Scientist: How does a nanobody grip a surface where greasy side chains and exposed strand backbone lie among lysines, arginines and a glutamate? That is the problem at this site on an mRNA interferase from unclassified Mycoplasmatales.

Target sequence: MTEKLIRRGEVFWVDLPDSKGRELKEIHPCLVISNDRQNLFSPLITVMPITSLKAGDKIFPFQIFIQLKKESVILVDQIQTIDREKFLDRIAKVSEEIMEKVEKSLHITLSLKN

Starting nanobody: EVQLVESGGGLVEAGGSLRLSCVASGLTSDIQAMAWFRQVPGQEREFVSHIIFFGDPTYYADSVKGRFTISRDNAKNAMYLQMNELKPDDTAVYYCAAGEVILTGGRPLVEYDFWGQGTQVTVSS

Structure prediction before any mutation:
């Protein structure tokens, strides 16, 4: 029984536990990119992390800009598969325009045939 | 059931101040923003200000910027609008609204699906 709906195009706080013991355990915003059939029935959800831009950072060609509290980018090239139990609170959803940019960037990043 | 209840409206002299409150109940995880709108009879509803729950970012309509301040108390599920330097043009029914946040390449948008009944603000000259 799941108490939390997780849908494609939504952004959640996610517990990403790959940090070493010296680092702060960090809740990280992540965009859900897996289809909703997988999201409903699988223990595993596919995401892209979202990170803030720091002064002087460049946006790489495959990164998608979005505005959270701070200027941020979706890291299209850092696809991860995360257990649904690591998902925390929902933040928002992204617009269809943003999802279209993500999908286009995926085709380029993964060399998918058009 | 999502319910939004406004209070704090009334009659005030030009140059005066009022503080509006909106208490929310039944908010679901989908709802991540609250806003104030206002409406003068015979005119379209006008955006005043909103606050987005993640990091509490705030935005103001140009007509109220510098005079109005929006804030939120998460513990009470309440939103406030401090209105200073009130003008007769601020006379309107003020509505509390709530909705889902949509992230974009610019300022986040909100789909306001839930509305309060409104509270009257009247500014006399």

Colleague: All the structures and effects here are computed, judged at the predicted binding interface, and none is measured. Numbering runs sequentially along each chain, without an antibody scheme.

At the start, the binder's CDR3 makes backbone hydrogen bonds from V101, L103 and T104 to the target's K93, S95 and Q67. Its E100 forms salt bridges with the target's R90 and K93, while F54 in CDR2 rests on the target's L68 and I91. Each mutant is compared with the parent, the best design up to that point.

Scientist: What happens with F54D and G55S in the binder's CDR2?

Colleague: The modelled interaction gets much weaker, and the mutant cannot be placed reliably. F54 covers the target's L68 and I91, whereas G55 only grazes its K69. A carboxylate probably suits that greasy patch poorly, though the two mutations aren't separated.

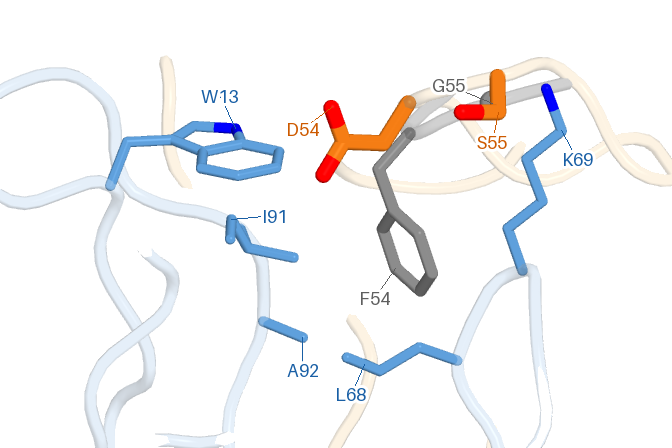
F54D and G55S on the parent's pose near target W13, L68, K69 and I91, with old side chains gray, new ones orange and target residues blue. Throughout, dashed lines are the polar contacts of just the one model drawn; some don't hold up in repeat predictions, and the text doesn't count them.

Scientist: And L103F with G106S, in CDR3?

Colleague: The modelled interface deteriorates sharply. The parent's L103 nestles among the target's V11, I66, L68, A92 and V94, while G106 just brushes Q67. No trustworthy pose emerges, so it is only an inference that a rigid ring fits that pocket badly.

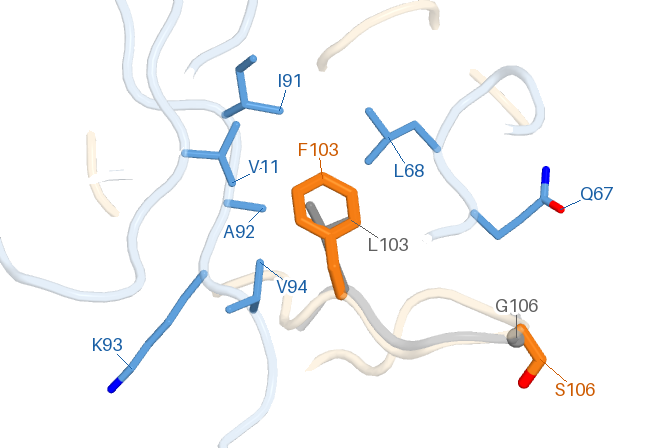
L103F and G106S with target V11, Q67, L68, A92 and V94.

Scientist: How about F54I together with I102Y?

Colleague: That gives a far weaker modelled interaction, with no dependable placement. The mutant replaces both the ring over the target's L68 and I91 and the isoleucine against its K93 and S95. Either change in shape could be responsible.

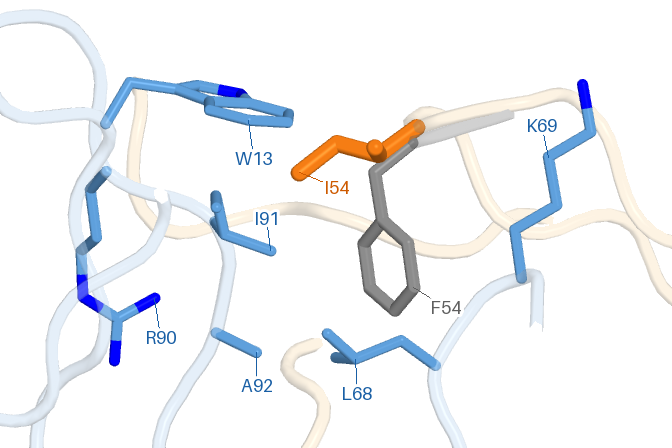
F54I on the parent's pose, near target L68 and I91.

Scientist: What does L103I do alone?

Colleague: The modelled interaction weakens, and the pose becomes uncertain. Isoleucine is as large and greasy as leucine but branches nearer the backbone. That suggests the pocket around the target's V11, I66 and V94 selects for shape as well as hydrophobicity.

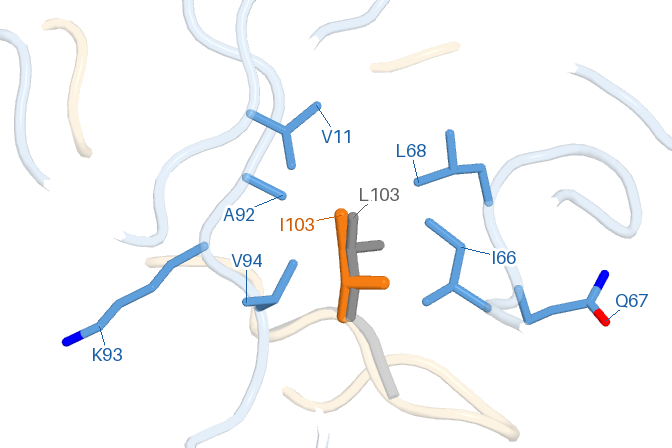
L103I among target V11, I66, L68, A92 and V94.

Scientist: Suppose S29F in CDR1 comes with I102S.

Colleague: The modelled interface deteriorates badly, leaving no clear binding arrangement. The binder's S29 hardly reaches the target's R90, while I102 lies along K93 and S95. Serine offers less surface for that packing, but the added phenylalanine might also interfere.

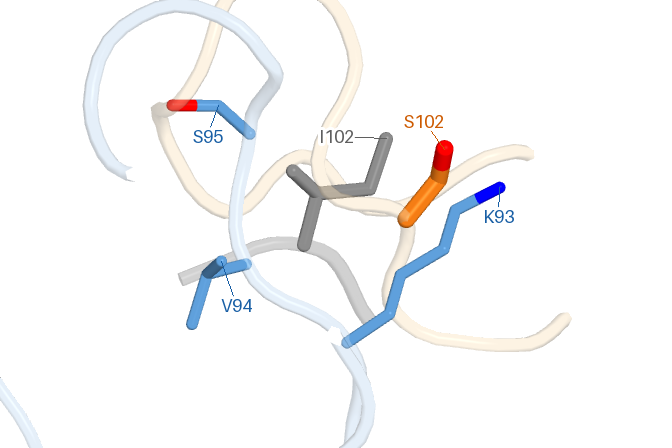
I102S on the parent's pose, beside target K93, V94 and S95.

Scientist: What about D30N and E100Y?

Colleague: The modelled interaction gets weaker, and the docking is unresolved. Both binder acids sit near the target's E10, so removing them could ease repulsion. However, tyrosine cannot make E100's salt bridges to R90 and K93, which may matter more.

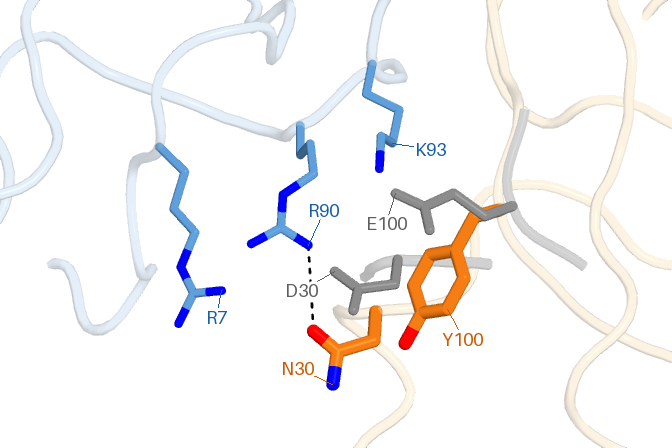
E100Y and D30N with target R7, R90 and K93.

Scientist: And F54V by itself?

Colleague: Here the modelled interface deteriorates, with no convincing pose. Valine is hydrophobic but short, and presumably cannot span the target's L68 and I91 as the phenyl ring does.

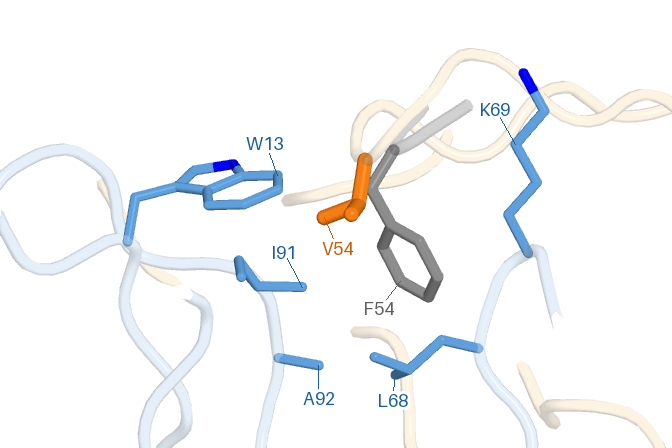
F54V near target W13, L68 and I91.

Scientist: What comes of S29R with G55D?

Colleague: The modelled interaction gets stronger, and this mutant becomes the parent. Where serine scarcely met the target, R29 forms a salt bridge with E10, hydrogen-bonds to the backbone of L5, and lies against L5 and R90. Those gains plausibly outweigh its closeness to the positive R7 and R90.

The binder's D55 now leans on the target's K69, while E100 loses its packing against R90. Neither mutation can take sole credit.

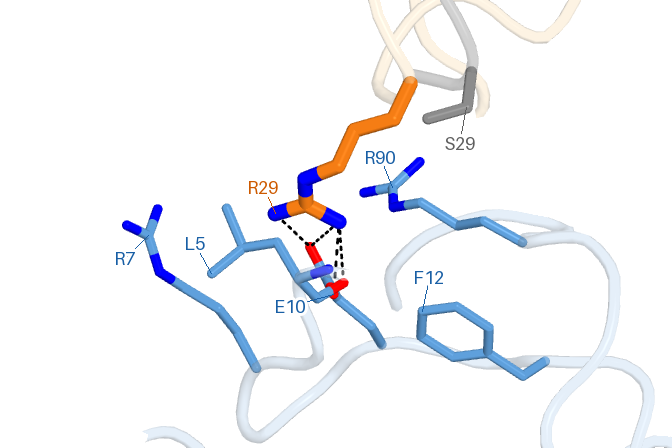
S29R with target L5, R7, E10 and R90.

Scientist: From that parent, what do R29M and F54Y do?

Colleague: They weaken the modelled interaction. M29 touches the target's K4, F12 and R90 but gives up the E10 salt bridge and the hydrogen bond to L5. Y54 keeps L68 and I91 and adds W13. The lost polar contacts are a likely cause, although the new hydroxyl could also carry a cost.

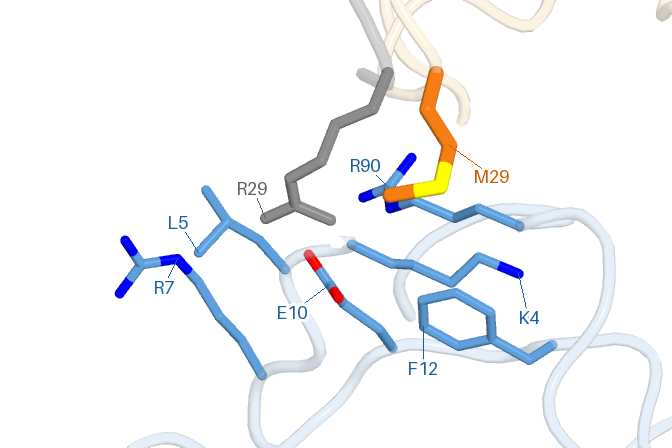
R29M with target K4, L5, E10, F12 and R90.

Scientist: How does D55S with E100I fare?

Colleague: The modelled interface deteriorates greatly, and the nanobody has no settled position. Isoleucine cannot pair with the target's R90 and K93 as the glutamate does. The mutant also replaces the aspartate against K69, so the cause may be shared.

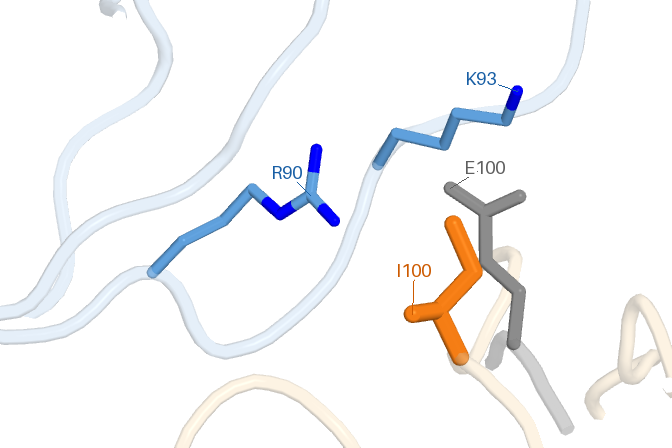
E100I beside target R90 and K93.

Scientist: What about P108I in CDR3?

Colleague: The modelled interaction is essentially unchanged, so the parent stays. Proline skims the target's Q67, whereas isoleucine rests on L68. Elsewhere, the binder's P57 gains contact with K69 and its R29 loses the hydrogen bond to L5. The gains and loss may cancel.

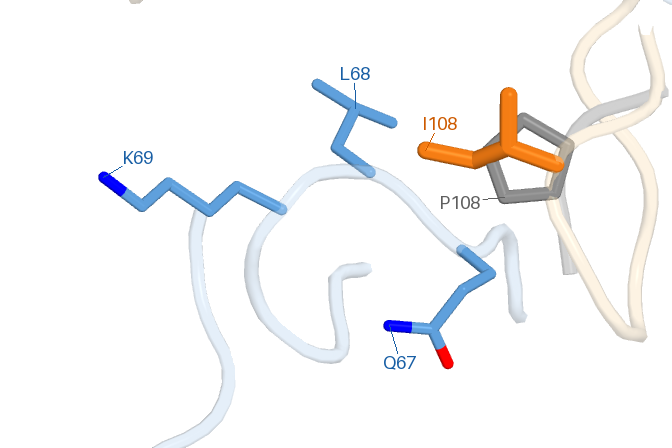
P108I near target Q67, L68 and K69.

Scientist: And V101Y with L103W?

Colleague: A much weaker modelled interaction results, without a credible pose. In the parent, V101 sits on the target's A92, and both binder residues hydrogen-bond to the backbone of K93. Two large rings could crowd the pocket and push those backbones apart.

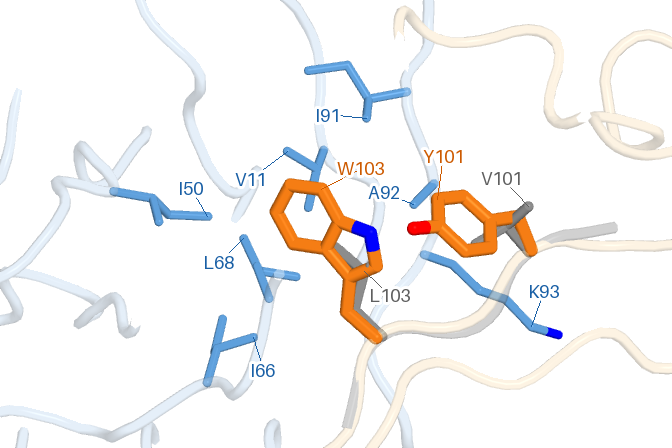
L103W and V101Y with target V11, I66, L68, A92 and K93.

Scientist: What happens with D30V and P57I?

Colleague: The modelled interface improves, and both mutations pass into the new parent. The binder's D30 has a salt bridge with the target's R90 but lies near the like-charged E10. Valine drops both and settles against R90. I57 reaches the target's K69, where proline has no steady contact in the parent. Arginine and lysine have long carbon stems, which may suit both new side chains.

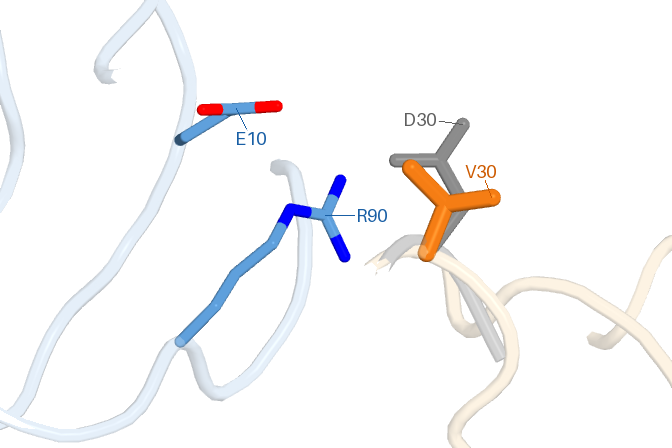
D30V beside target E10 and R90.

Scientist: How about L103H and E111D?

Colleague: The modelled interaction weakens severely, and placement is unreliable. In this parent, E111 is only marginally in touch with the target's K93, and aspartate keeps its charge. The likelier cause is a polar histidine in leucine's hydrophobic pocket, though this pair can't establish that.

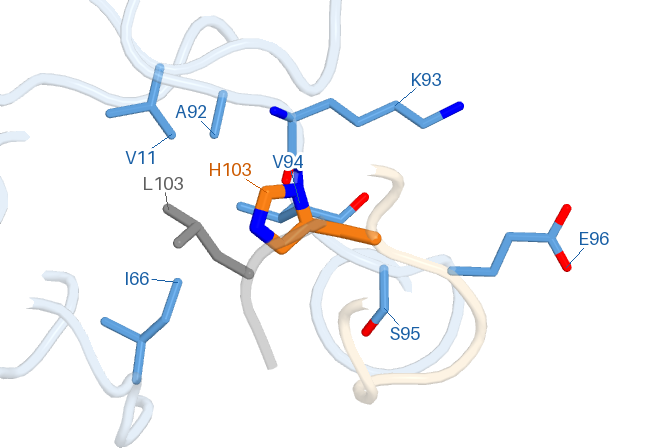
L103H on the parent's pose, with target V11, I66, A92 and V94.

Scientist: What if V101I accompanies L103I?

Colleague: The modelled interface deteriorates steeply, with the pose left in doubt. L103I is already unfavorable alone in the starting design. Extra bulk against the target's A92 may add to the problem, but the parents differ, so V101I's share is unclear.

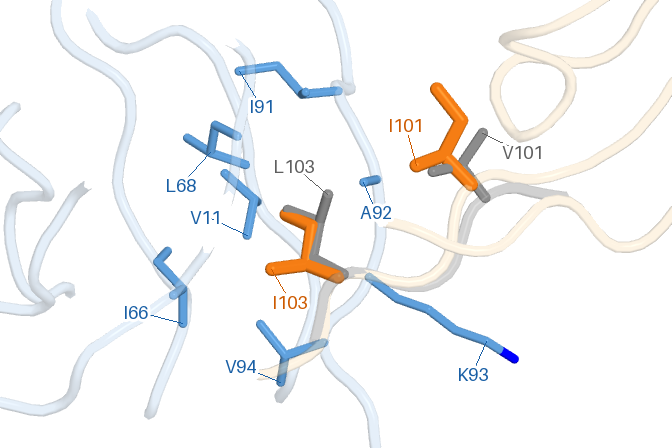
L103I and V101I with target V11, I66, L68, A92 and V94.

Scientist: And E100Y with I102Y?

Colleague: The modelled interaction becomes far weaker, and no pose is dependable. The binder's E100 and I102 both lie against the target's K93, with the glutamate also pairing with its charge and that of R90. Two tyrosines remove the charge pairing and may be too bulky there.

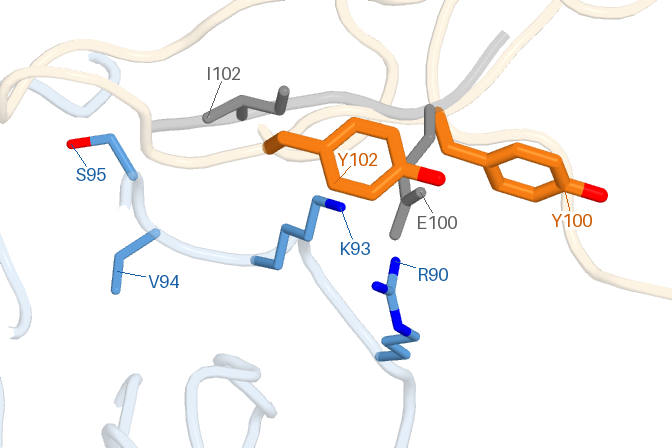
I102Y and E100Y on the parent's pose, near target R90, K93 and S95.

Scientist: What do R29K and F54R give?

Colleague: A large deterioration in the modelled interface. K29 holds no steady contact, whereas arginine reaches the target's L5 and E10. R54 only skirts K69 and I91, abandoning the ring's packing.

The binder's D55 and I57 also leave K69, and V101 loses its backbone bond to K93. A new hydrogen bond from Q32 to the target's I91 backbone and a salt bridge from E111 to K93 apparently do not compensate.

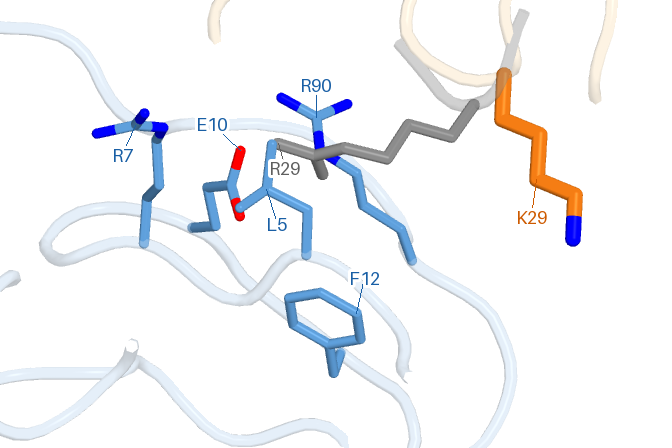
R29K with target L5, R7, E10 and R90.

Scientist: What about D55M alone?

Colleague: The modelled interaction gets stronger, and the mutation is kept. Like aspartate, methionine lies against the target's K69, and the neighboring binder residue F54 now also reaches W13. A flexible nonpolar chain may suit the lysine's stem better than an acid that forms no salt bridge with it.

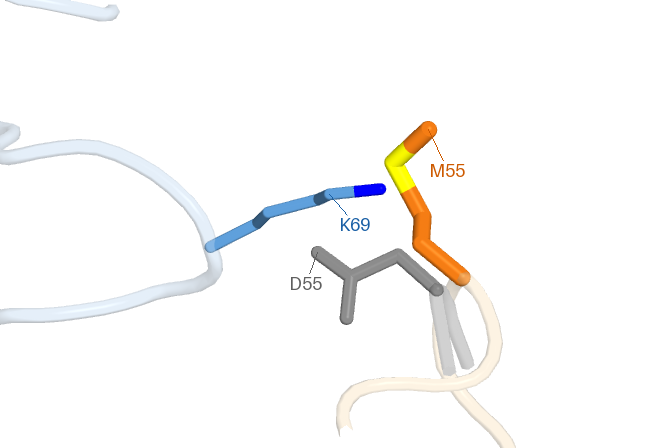
D55M beside target K69.

Scientist: Which design comes out best overall?

Colleague: That one, carrying S29R, D30V, G55M and P57I relative to the start. Its modelled interaction is much stronger than the starting design's, although the predicted interface is only moderately confident.

Final nanobody: EVQLVESGGGLVEAGGSLRLSCVASGLTRVIQAMAWFRQVPGQEREFVSHIIFFMDITYYADSVKGRFTISRDNAKNAMYLQMNELKPDDTAVYYCAAGEVILTGGRPLVEYDFWGQGTQVTVSS

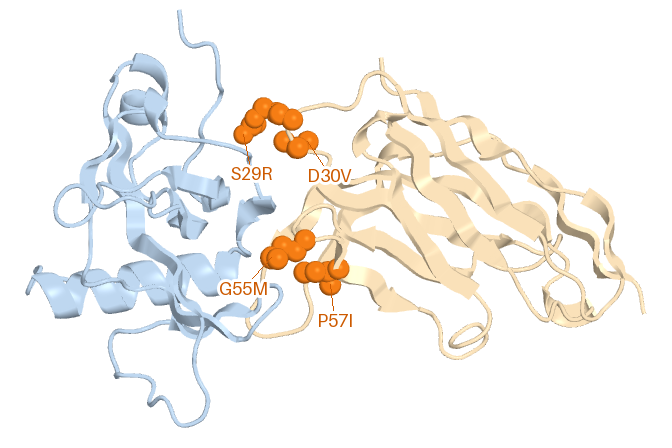
The final complex, with the target pale blue, the binder pale orange and side chains that differ from the start as orange spheres.

Scientist: So what does this target want from a binder?

Colleague: The predictions favor keeping CDR3's backbone hydrogen bonds, with leucine at binder position 103 in the hydrophobic pocket and phenylalanine at 54 over the target's W13, L68 and I91. Single mutations support both choices, and methionine at 55 against K69.

With evidence only from paired mutations, they favor the binder's R29 reaching the target's E10 and L5, V30 against R90, I57 against K69, E100 pairing with R90 and K93, and the aliphatic V101 and I102 along the strand.

They argue against rings or altered branching at 103, small or charged side chains at 54, and losing the acid at 100. Around the target's basic residues, they favor packing on the carbon stems as well as matching the charges.